# Reshaping a nanobody against a DUF5640 protein

The starting design was a nanobody (VHH) that sat mainly against the strands and connecting loops of its target, a DUF5640 domain-containing protein from Bacilli. Every structure and binding effect described here came from a prediction model, and none was measured.

Target sequence, possibly a single domain: MSCFAFFTIFLLTACGASTQDNLQSQKWNVVATNGEAYTASFGQDTITFTFAGISMGFSYSIDGDVLTMERQDSDEGPISFNIEKNSDEYTFTAQTEDVKDQYGDLTLSEAK

Starting nanobody: EVQLVESGGGLVQAGGSLRLSCVASGINSRLRFAAWYRQPPGNERDWVATIADDLTNYADSVKGRFTVSRDNAKNTLYLQMNSLEPEDTATYYCWDNRNRIWGQGTLVTVSS

Structure prediction before any mutation:
Amino acid sequence: MSCFAFFTIFLLTACGASTQDNLQSQKWNVVATNGEAYTASFGQDTITFTFAGISMGFSYSIDGDVLTMERQDSDEGPISFNIEKNSDEYTFTAQTEDVKDQYGDLTLSEAK
Amino acid sequence: EVQLVESGGGLVQAGGSLRLSCVASGINSRLRFAAWYRQPPGNERDWVATIADDLTNYADSVKGRFTVSRDNAKNTLYLQMNSLEPEDTATYYCWDNRNRIWGQGTLVTVSS
Repeated sequence: MSCFAFFTIFLLTACGASTQDNLQSQKWNVVATNGEAYTASFGQDTITFTFAGISMGFSYSIDGDVLTMERQDSDEGPISFNIEKNSDEYTFTAQTEDVKDQYGDLTLSEAK
Repeated sequence: EVQLVESGGGLVQAGGSLRLSCVASGINSRLRFAAWYRQPPGNERDWVATIADDLTNYADSVKGRFTVSRDNAKNTLYLQMNSLEPEDTATYYCWDNRNRIWGQGTLVTVSS
């Protein structure tokens, strides 16, 4: 893969892995500031959070450093986090107090 | 400090029913993500049922016979156990994900 091969017909639309590509590449251990812990798996357009045999699906999109997600089987509206990468971890910081109260800020680390 | 107290165990004949309760107390004691486990005599602790928000899941051995539910106003997790079998004999524990704590357990004995 070459970031500078724009001059050929064979276009790679991304120079390196995007944030979404990185998140999709593995499973993550998630710890929230409210104490809750679970695992996360990022698909093409759905995040699956798993706790003790239950999977909760959220549709999601990433625009720049902002993740927006919405629970697929609830009347709960969309919620947003700011994404920050710190070494080999991600931090999702709630954009609003309501989101922080309900979900906390999330730290994602590589699942073994 | 958070505590979980199970109750409702006892001796019951096969085919009977019991309802177990797990009351959470203390600051930050919500039972949003919680589970029931059981430990048969001389065996390891096995997963029974999970509740996560409005979603539930069950071990195959209890599916259709046991129902997990939660009363948020009472901060109480329930396990309704119907059509009990001698193989259901165990000490039943509740588990709270937020605080990562177990209750003391409540013994269920199912006689044939």

Numbering runs sequentially along each chain, not by an antibody scheme. In the binder's CDR1 loop, R32 formed a salt bridge with target E36, and F33 lay against a largely hydrophobic patch. CDR2 covered target F51, I54 and M56 and paired its aspartates with target R71. CDR3 hydrogen-bonded to the target backbone at G35 and A37. All swaps were made in the binder, each on the running best.

## 1. Positions 33 and 53

The first variant combined F to G at position 33 with D to I at position 53. F33 had packed against target E36, Y38, F51 and M56, while D53 touched target M56 and formed a salt bridge with R71.

Against the target, this variant was predicted to perform better than the start, and it became the running best. The pose shifted. I53 covered target E36, Y38, M56 and Y103, and the backbones of both new residues hydrogen-bonded to E36. Binder W47 reached target A52 and G53, while R98 lost its salt bridge. Isoleucine seemed to take over much of the phenylalanine's patch, though neither swap could be credited alone.

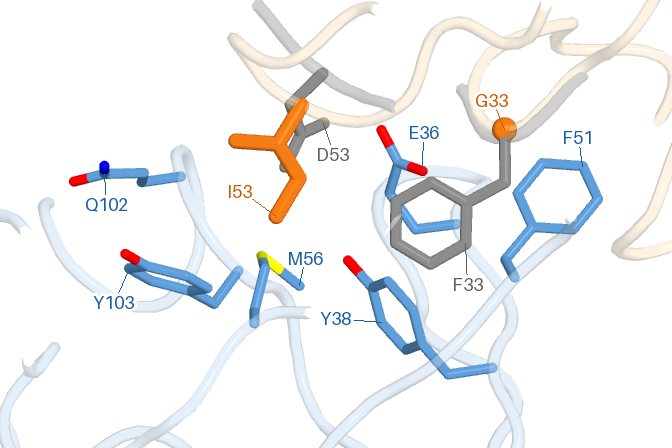
D53I and F33G near target E36, Y38, M56 and Y103, with the old binder overlaid on the new pose (old side chains gray, new orange, target blue). The close-ups each come from a single predicted structure, whose polar contacts are dashed; the text counts only contacts that most of the models share.

## 2. Position 50

The next swap was T to Y at position 50. This CDR2 threonine packed against target F51, A52 and I54 and hydrogen-bonded to the A52 backbone.

After the swap, the binder was expected to bind far more loosely. The model could not place it reliably, probably because a large ring could not reproduce threonine's close fit and short hydrogen bond.

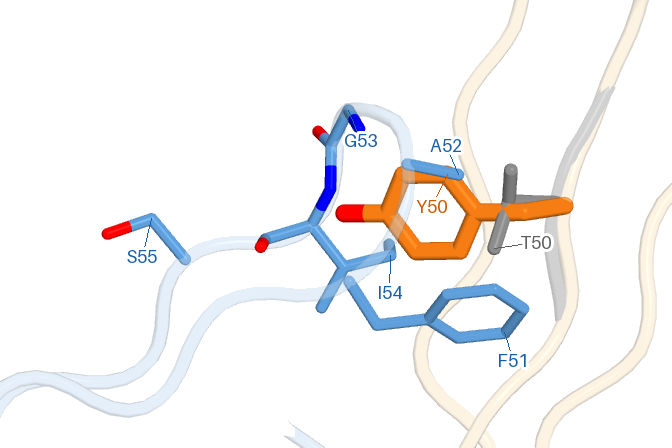
T50Y overlaid on the earlier pose, near target F51, A52 and I54.

## 3. Positions 30 and 35

CDR1 received R to S at position 30 and A to T at position 35. R30 only grazed target T33, N34 and G35, and A35 grazed target F51.

Predicted binding weakened sharply relative to the running best, and no dependable pose emerged. Such light contacts did not explain the loss, and the swaps could not be separated.

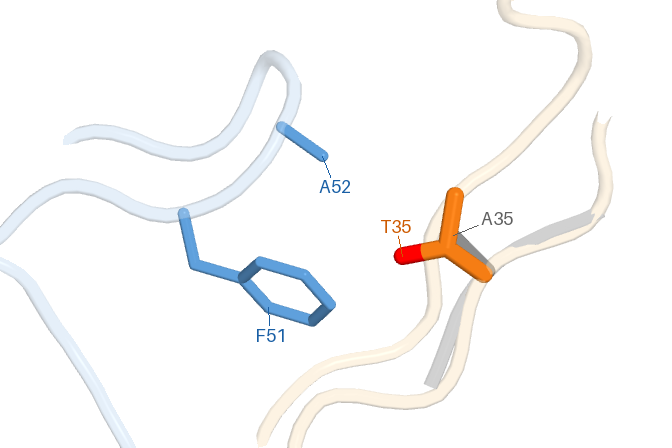
A35T overlaid on the earlier pose, near target F51 and A52.

## 4. Positions 52 and 56

This variant paired A to G at position 52 with T to G at position 56. Binder A52 lightly touched target E36 and F51, and T56 brushed target I54.

The pair greatly impaired modelled binding and left the pose uncertain. Glycine frees the backbone, so CDR2 may have become too flexible to hold its shape.

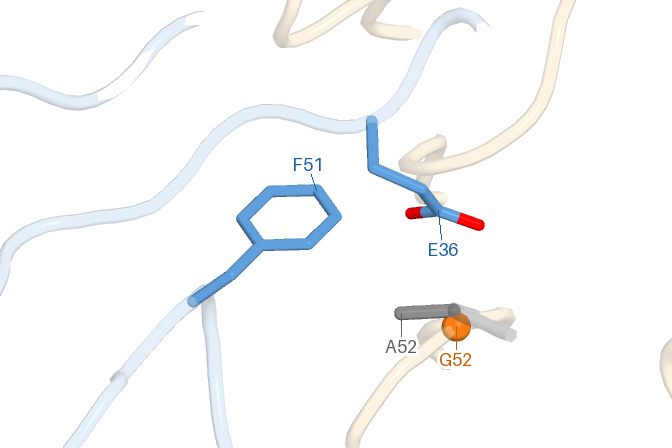
A52G overlaid on the earlier pose, near target E36 and F51.

## 5. Position 98

In CDR3, the swap was R to H at position 98. The arginine lay against target V31 and G35 and hydrogen-bonded to the target's A32 backbone.

The complex was predicted to hold much more tightly, making this the running best. Histidine kept the same contacts. Elsewhere, binder G33 gained a backbone-to-backbone hydrogen bond with target G35, and framework R70 gained a salt bridge with target E36. The compact polar ring may have let the binder settle closer.

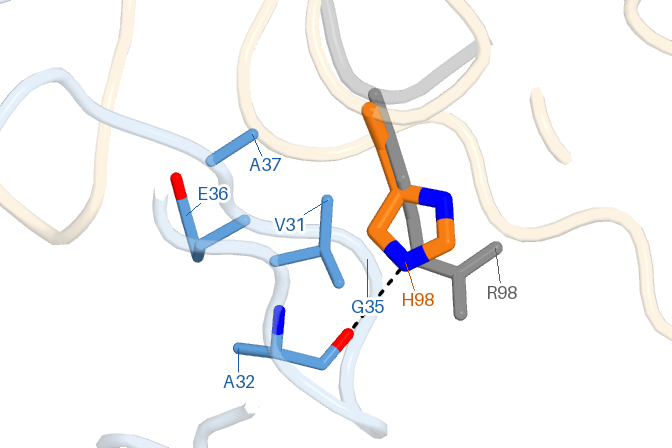
R98H beside target V31, A32 and G35.

## 6. Position 30

Next came R to N at position 30. By now, R30 hydrogen-bonded to the backbone of target T33 and packed against N34.

This variant performed far worse than the running best in the prediction. Asparagine only brushed target N34 and G35. Binder W47 and H98 found new hydrogen bonds, but G33 lost its bonds to target G35 and E36, and R70 lost its salt bridge. Arginine's reach apparently helped seat CDR1.

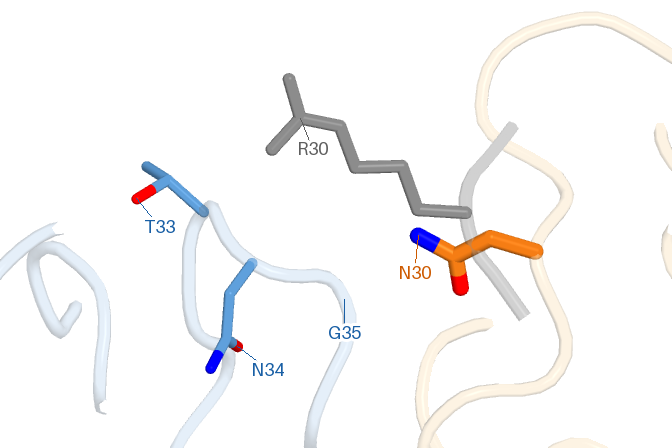
R30N beside target T33, N34 and G35.

## 7. Positions 50 and 98

The swaps were T to F at position 50 and H to Y at position 98. T50 sat against target F51, A52 and I54, and H98 against target V31 and G35, each also hydrogen-bonding to the target backbone.

With both rings introduced, the binder was expected to bind far more loosely, and its placement was unreliable. Phenylalanine may have repeated tyrosine's problem at position 50, but either swap could have contributed.

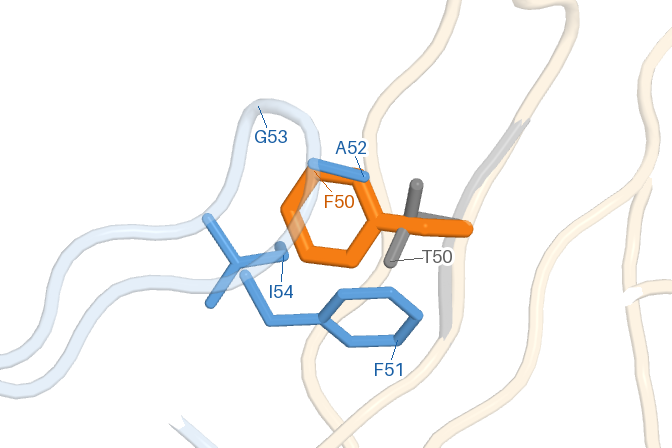
T50F overlaid on the earlier pose, near target F51, A52 and I54.

## 8. Position 50

T to V at position 50 replaced a hydroxyl with a methyl, in the residue that hydrogen-bonded to target A52 and touched F51 and I54.

Computed binding fell steeply, with no trustworthy pose. Since valine nearly matches threonine in shape, bulk alone could not explain the losses here. The hydroxyl's bond to the target backbone probably mattered.

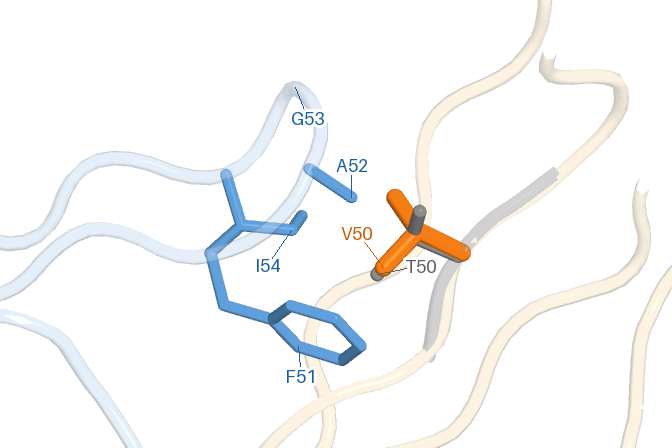
T50V overlaid on the earlier pose, near target F51, A52 and I54.

## 9. Positions 50 and 98

Here T to F at position 50 accompanied H to D at position 98. The old residues hydrogen-bonded to the target backbone at A52 and A32, respectively.

The combination severely impaired predicted binding and gave no settled pose. Losing the threonine might have been enough, so little could be concluded about aspartate.

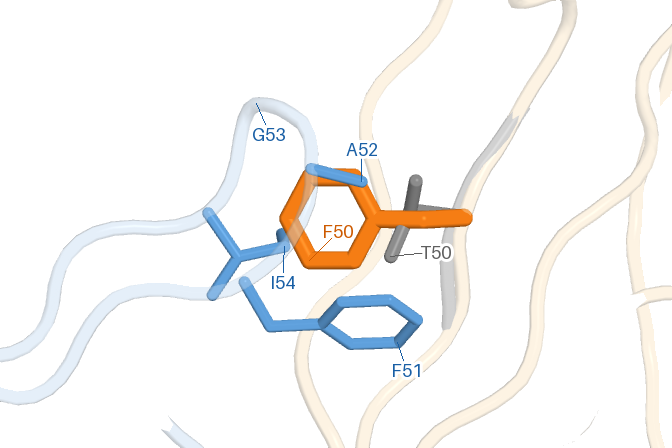
T50F overlaid on the earlier pose, beside target F51, A52, G53 and I54.

## 10. Position 55

The swap was L to D at position 55, where the CDR2 leucine rested on target I54 and M56.

The modelled complex was far weaker than the running best, and its arrangement was uncertain. A short, charged side chain was probably a poor cover for these hydrophobic residues.

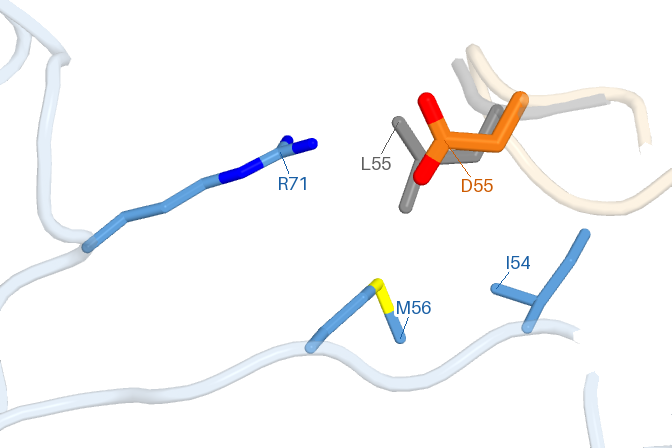
L55D near target I54, M56 and R71.

## 11. Position 98

This variant carried H to I at position 98. Histidine had packed against target V31 and G35 and bonded to the A32 backbone.

It was predicted to perform far worse than the running best. Isoleucine touched target G35 and A37, but its nonpolar side chain could not make the hydrogen bond. CDR1 also lost contacts, including the bond from G33 to target G35, suggesting that position 98 helped seat the neighbouring loop.

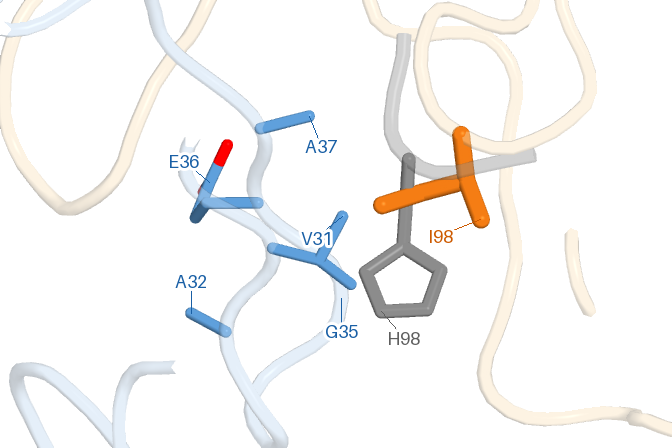
H98I near target V31, A32, G35 and A37.

## 12. Positions 30 and 57

R to H at position 30 came with N to L at position 57. R30 bonded to the backbone of target T33 and touched N34, while N57 bonded to the backbone of target G53.

Afterwards, the binder was expected to bind much more loosely and could not be placed with confidence. Histidine lacked arginine's reach and leucine lacked a polar group, so either could have broken a hydrogen bond.

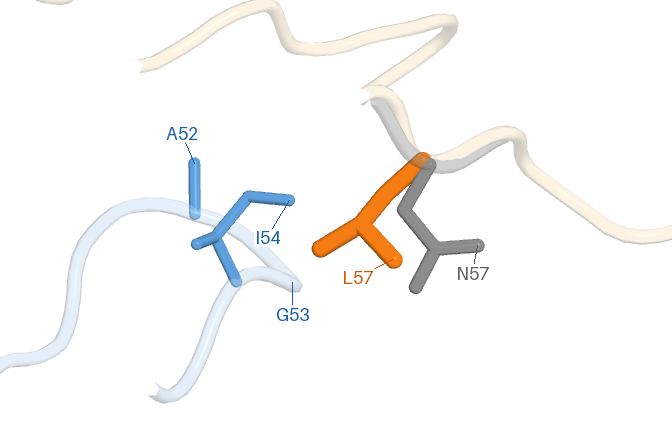
N57L overlaid on the earlier pose, near target A52, G53 and I54.

## 13. Position 32

R to K at position 32 preserved the charge of a CDR1 residue lying against target N34, G35 and E36.

Predicted binding weakened greatly. Lysine still touched target G35 and E36 but no longer N34. Arginine's broad, flat tip may have fitted better, although this small contact change hardly explained so large a drop.

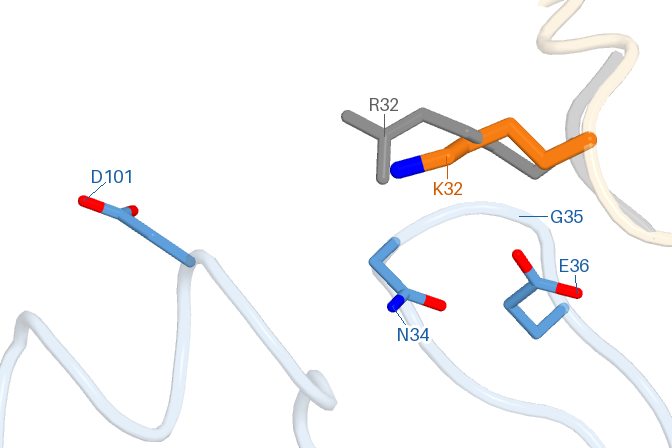
R32K beside target N34, G35 and E36.

## 14. Positions 51 and 52

CDR2 received I to M at position 51 and A to Y at position 52. Both old residues grazed target F51, and the alanine also grazed target E36.

These swaps badly impaired computed binding, leaving no convincing pose. Tyrosine may have crowded the interface, or methionine may have disturbed the loop's shape.

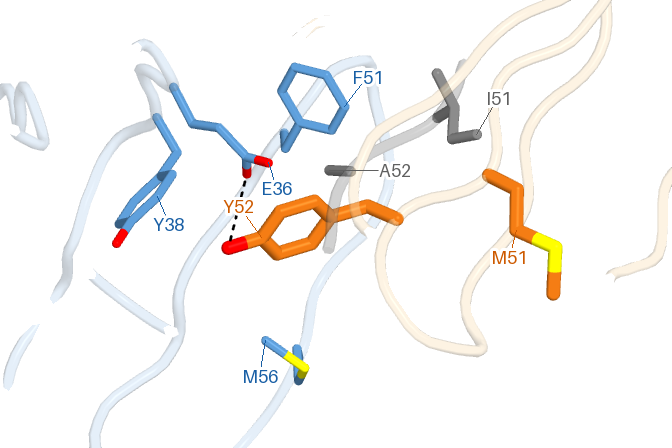
A52Y and I51M near target E36, Y38, F51 and M56.

## 15. Position 55

L to K at position 55 put a positive charge on the residue covering target I54 and M56.

The complex was predicted to hold about as tightly as the running best, and the swap was not kept. Unlike aspartate, lysine had a long carbon chain, and it preserved the packing. Its new salt bridge with target D73 was perhaps offset by like charges: K55 lay near target R71, and binder D54 near target E76.

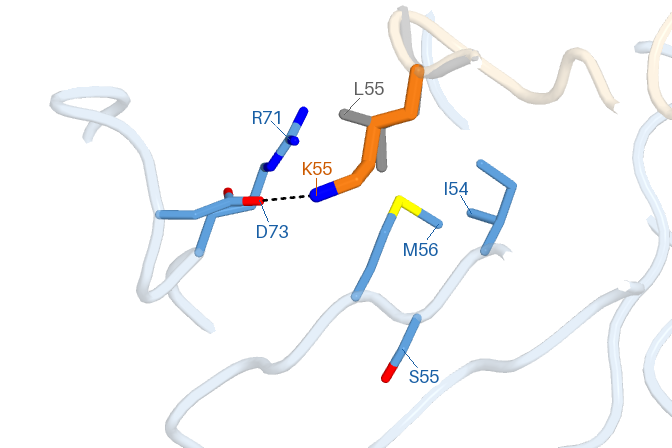
L55K near target I54, M56, R71 and D73.

## 16. Position 58

The swap was Y to A at position 58, a CDR2 residue with no lasting contact with the target.

This variant performed better in the prediction and became the running best. Alanine made no steady contact either, so the contacts did not explain the gain. An indirect effect on the loop was possible.

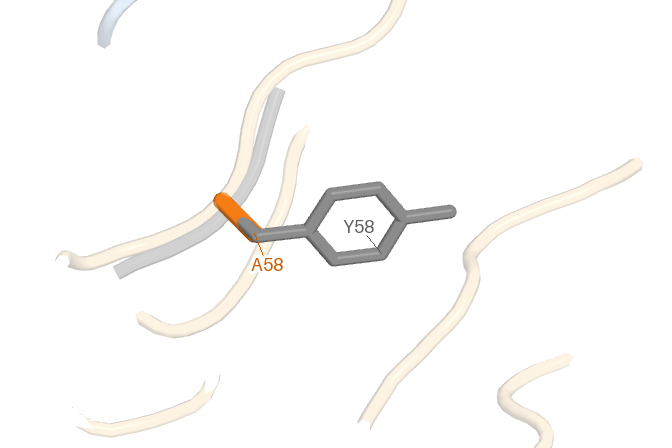
Y58A, with no target residue close enough to be drawn.

## 17. Position 98

H to I at position 98 was tried again, now alongside A58. Histidine still touched target V31 and G35 and bonded to the A32 backbone.

The binder was expected to bind far more loosely. Isoleucine packed against target V31, G35 and A37, but the bond to A32 vanished again, as did that between binder G33 and target G35. Nonpolar packing apparently could not replace them.

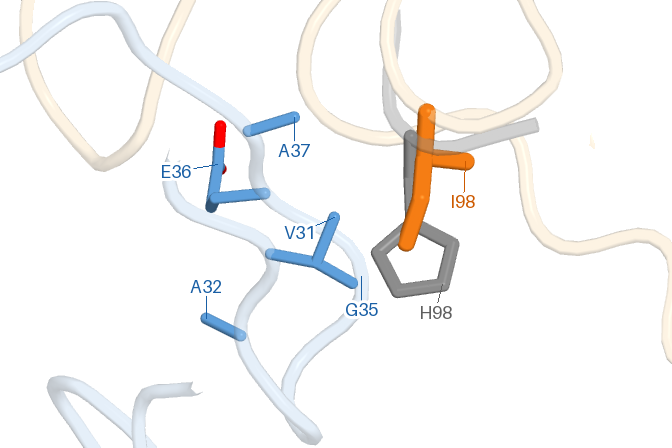
H98I beside target V31, A32, G35 and A37.

## 18. Position 53

I to D at position 53 restored the starting residue. Isoleucine had covered target E36, Y38, M56 and Y103, with its backbone bonded to E36.

Modelled binding weakened drastically, and no reliable pose remained. Aspartate probably left the hydrophobic patch uncovered and brought negative charge near target E36. This isolated the value of I53, at least with glycine at position 33.

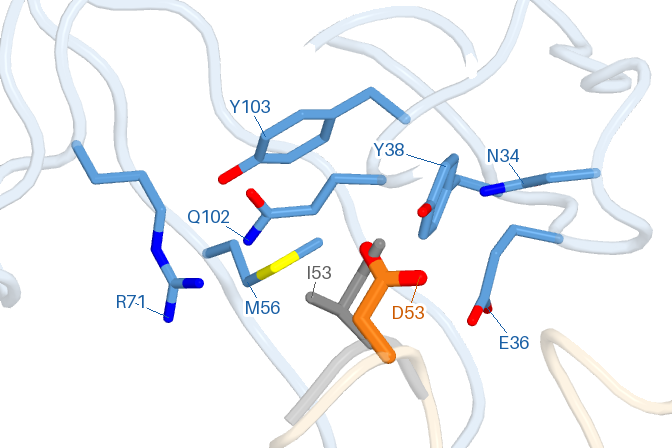
I53D overlaid on the earlier pose, near target E36, Y38, M56 and Y103.

## 19. Positions 33 and 97

This variant combined G to F at position 33 with N to F at position 97. The G33 backbone bonded to target G35 and E36, while N97 bonded to the backbone of target A37 and packed against A37 and F51.

The pair greatly impaired predicted binding and left the binder without a clear placement. F33 may have competed with I53 for space, and F97 lacked asparagine's hydrogen-bonding amide. Their effects could not be separated.

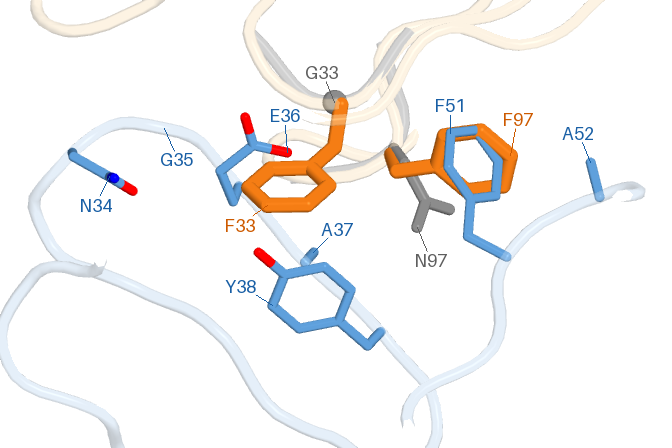
G33F and N97F overlaid on the earlier pose, near target G35, E36, A37 and F51.

## What the target wants

The best design was variant 16, carrying G33, I53, A58 and H98. It was predicted to bind far better than the start, with a confidently modelled interface.

Final sequence: EVQLVESGGGLVQAGGSLRLSCVASGINSRLRGAAWYRQPPGNERDWVATIAIDLTNAADSVKGRFTVSRDNAKNTLYLQMNSLEPEDTATYYCWDNHNRIWGQGTLVTVSS

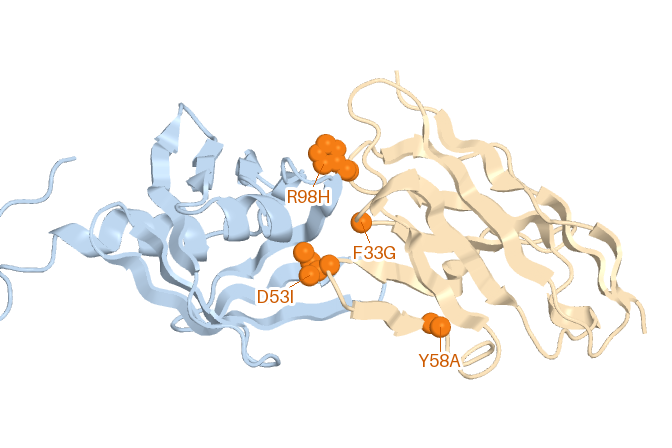
The final complex, with the target pale blue, the binder pale orange and the side chains changed from the start as orange spheres.

The predictions favored hydrogen bonds to the target's exposed backbone. Binder position 50 needed a small hydroxyl-bearing residue for target A52, and position 98 did best with histidine bonding to target A32. Binder G33 lay close against target G35 and E36, and arginines at 30 and 32 outperformed the shorter replacements tried. Binder N57 and N97 added backbone bonds, while D54 and R70 paired with target R71 and E36, although none of these was tested alone.

The predictions also favored covering the target's hydrophobic surface, with isoleucine at binder position 53 over target Y38, M56 and Y103, and leucine or lysine's long chain at 55 over target I54 and M56. Away from the contacts, alanine was preferred to tyrosine at 58. The swaps to avoid were aspartate at 53 or 55, aromatic rings or valine at 50, and isoleucine at 98.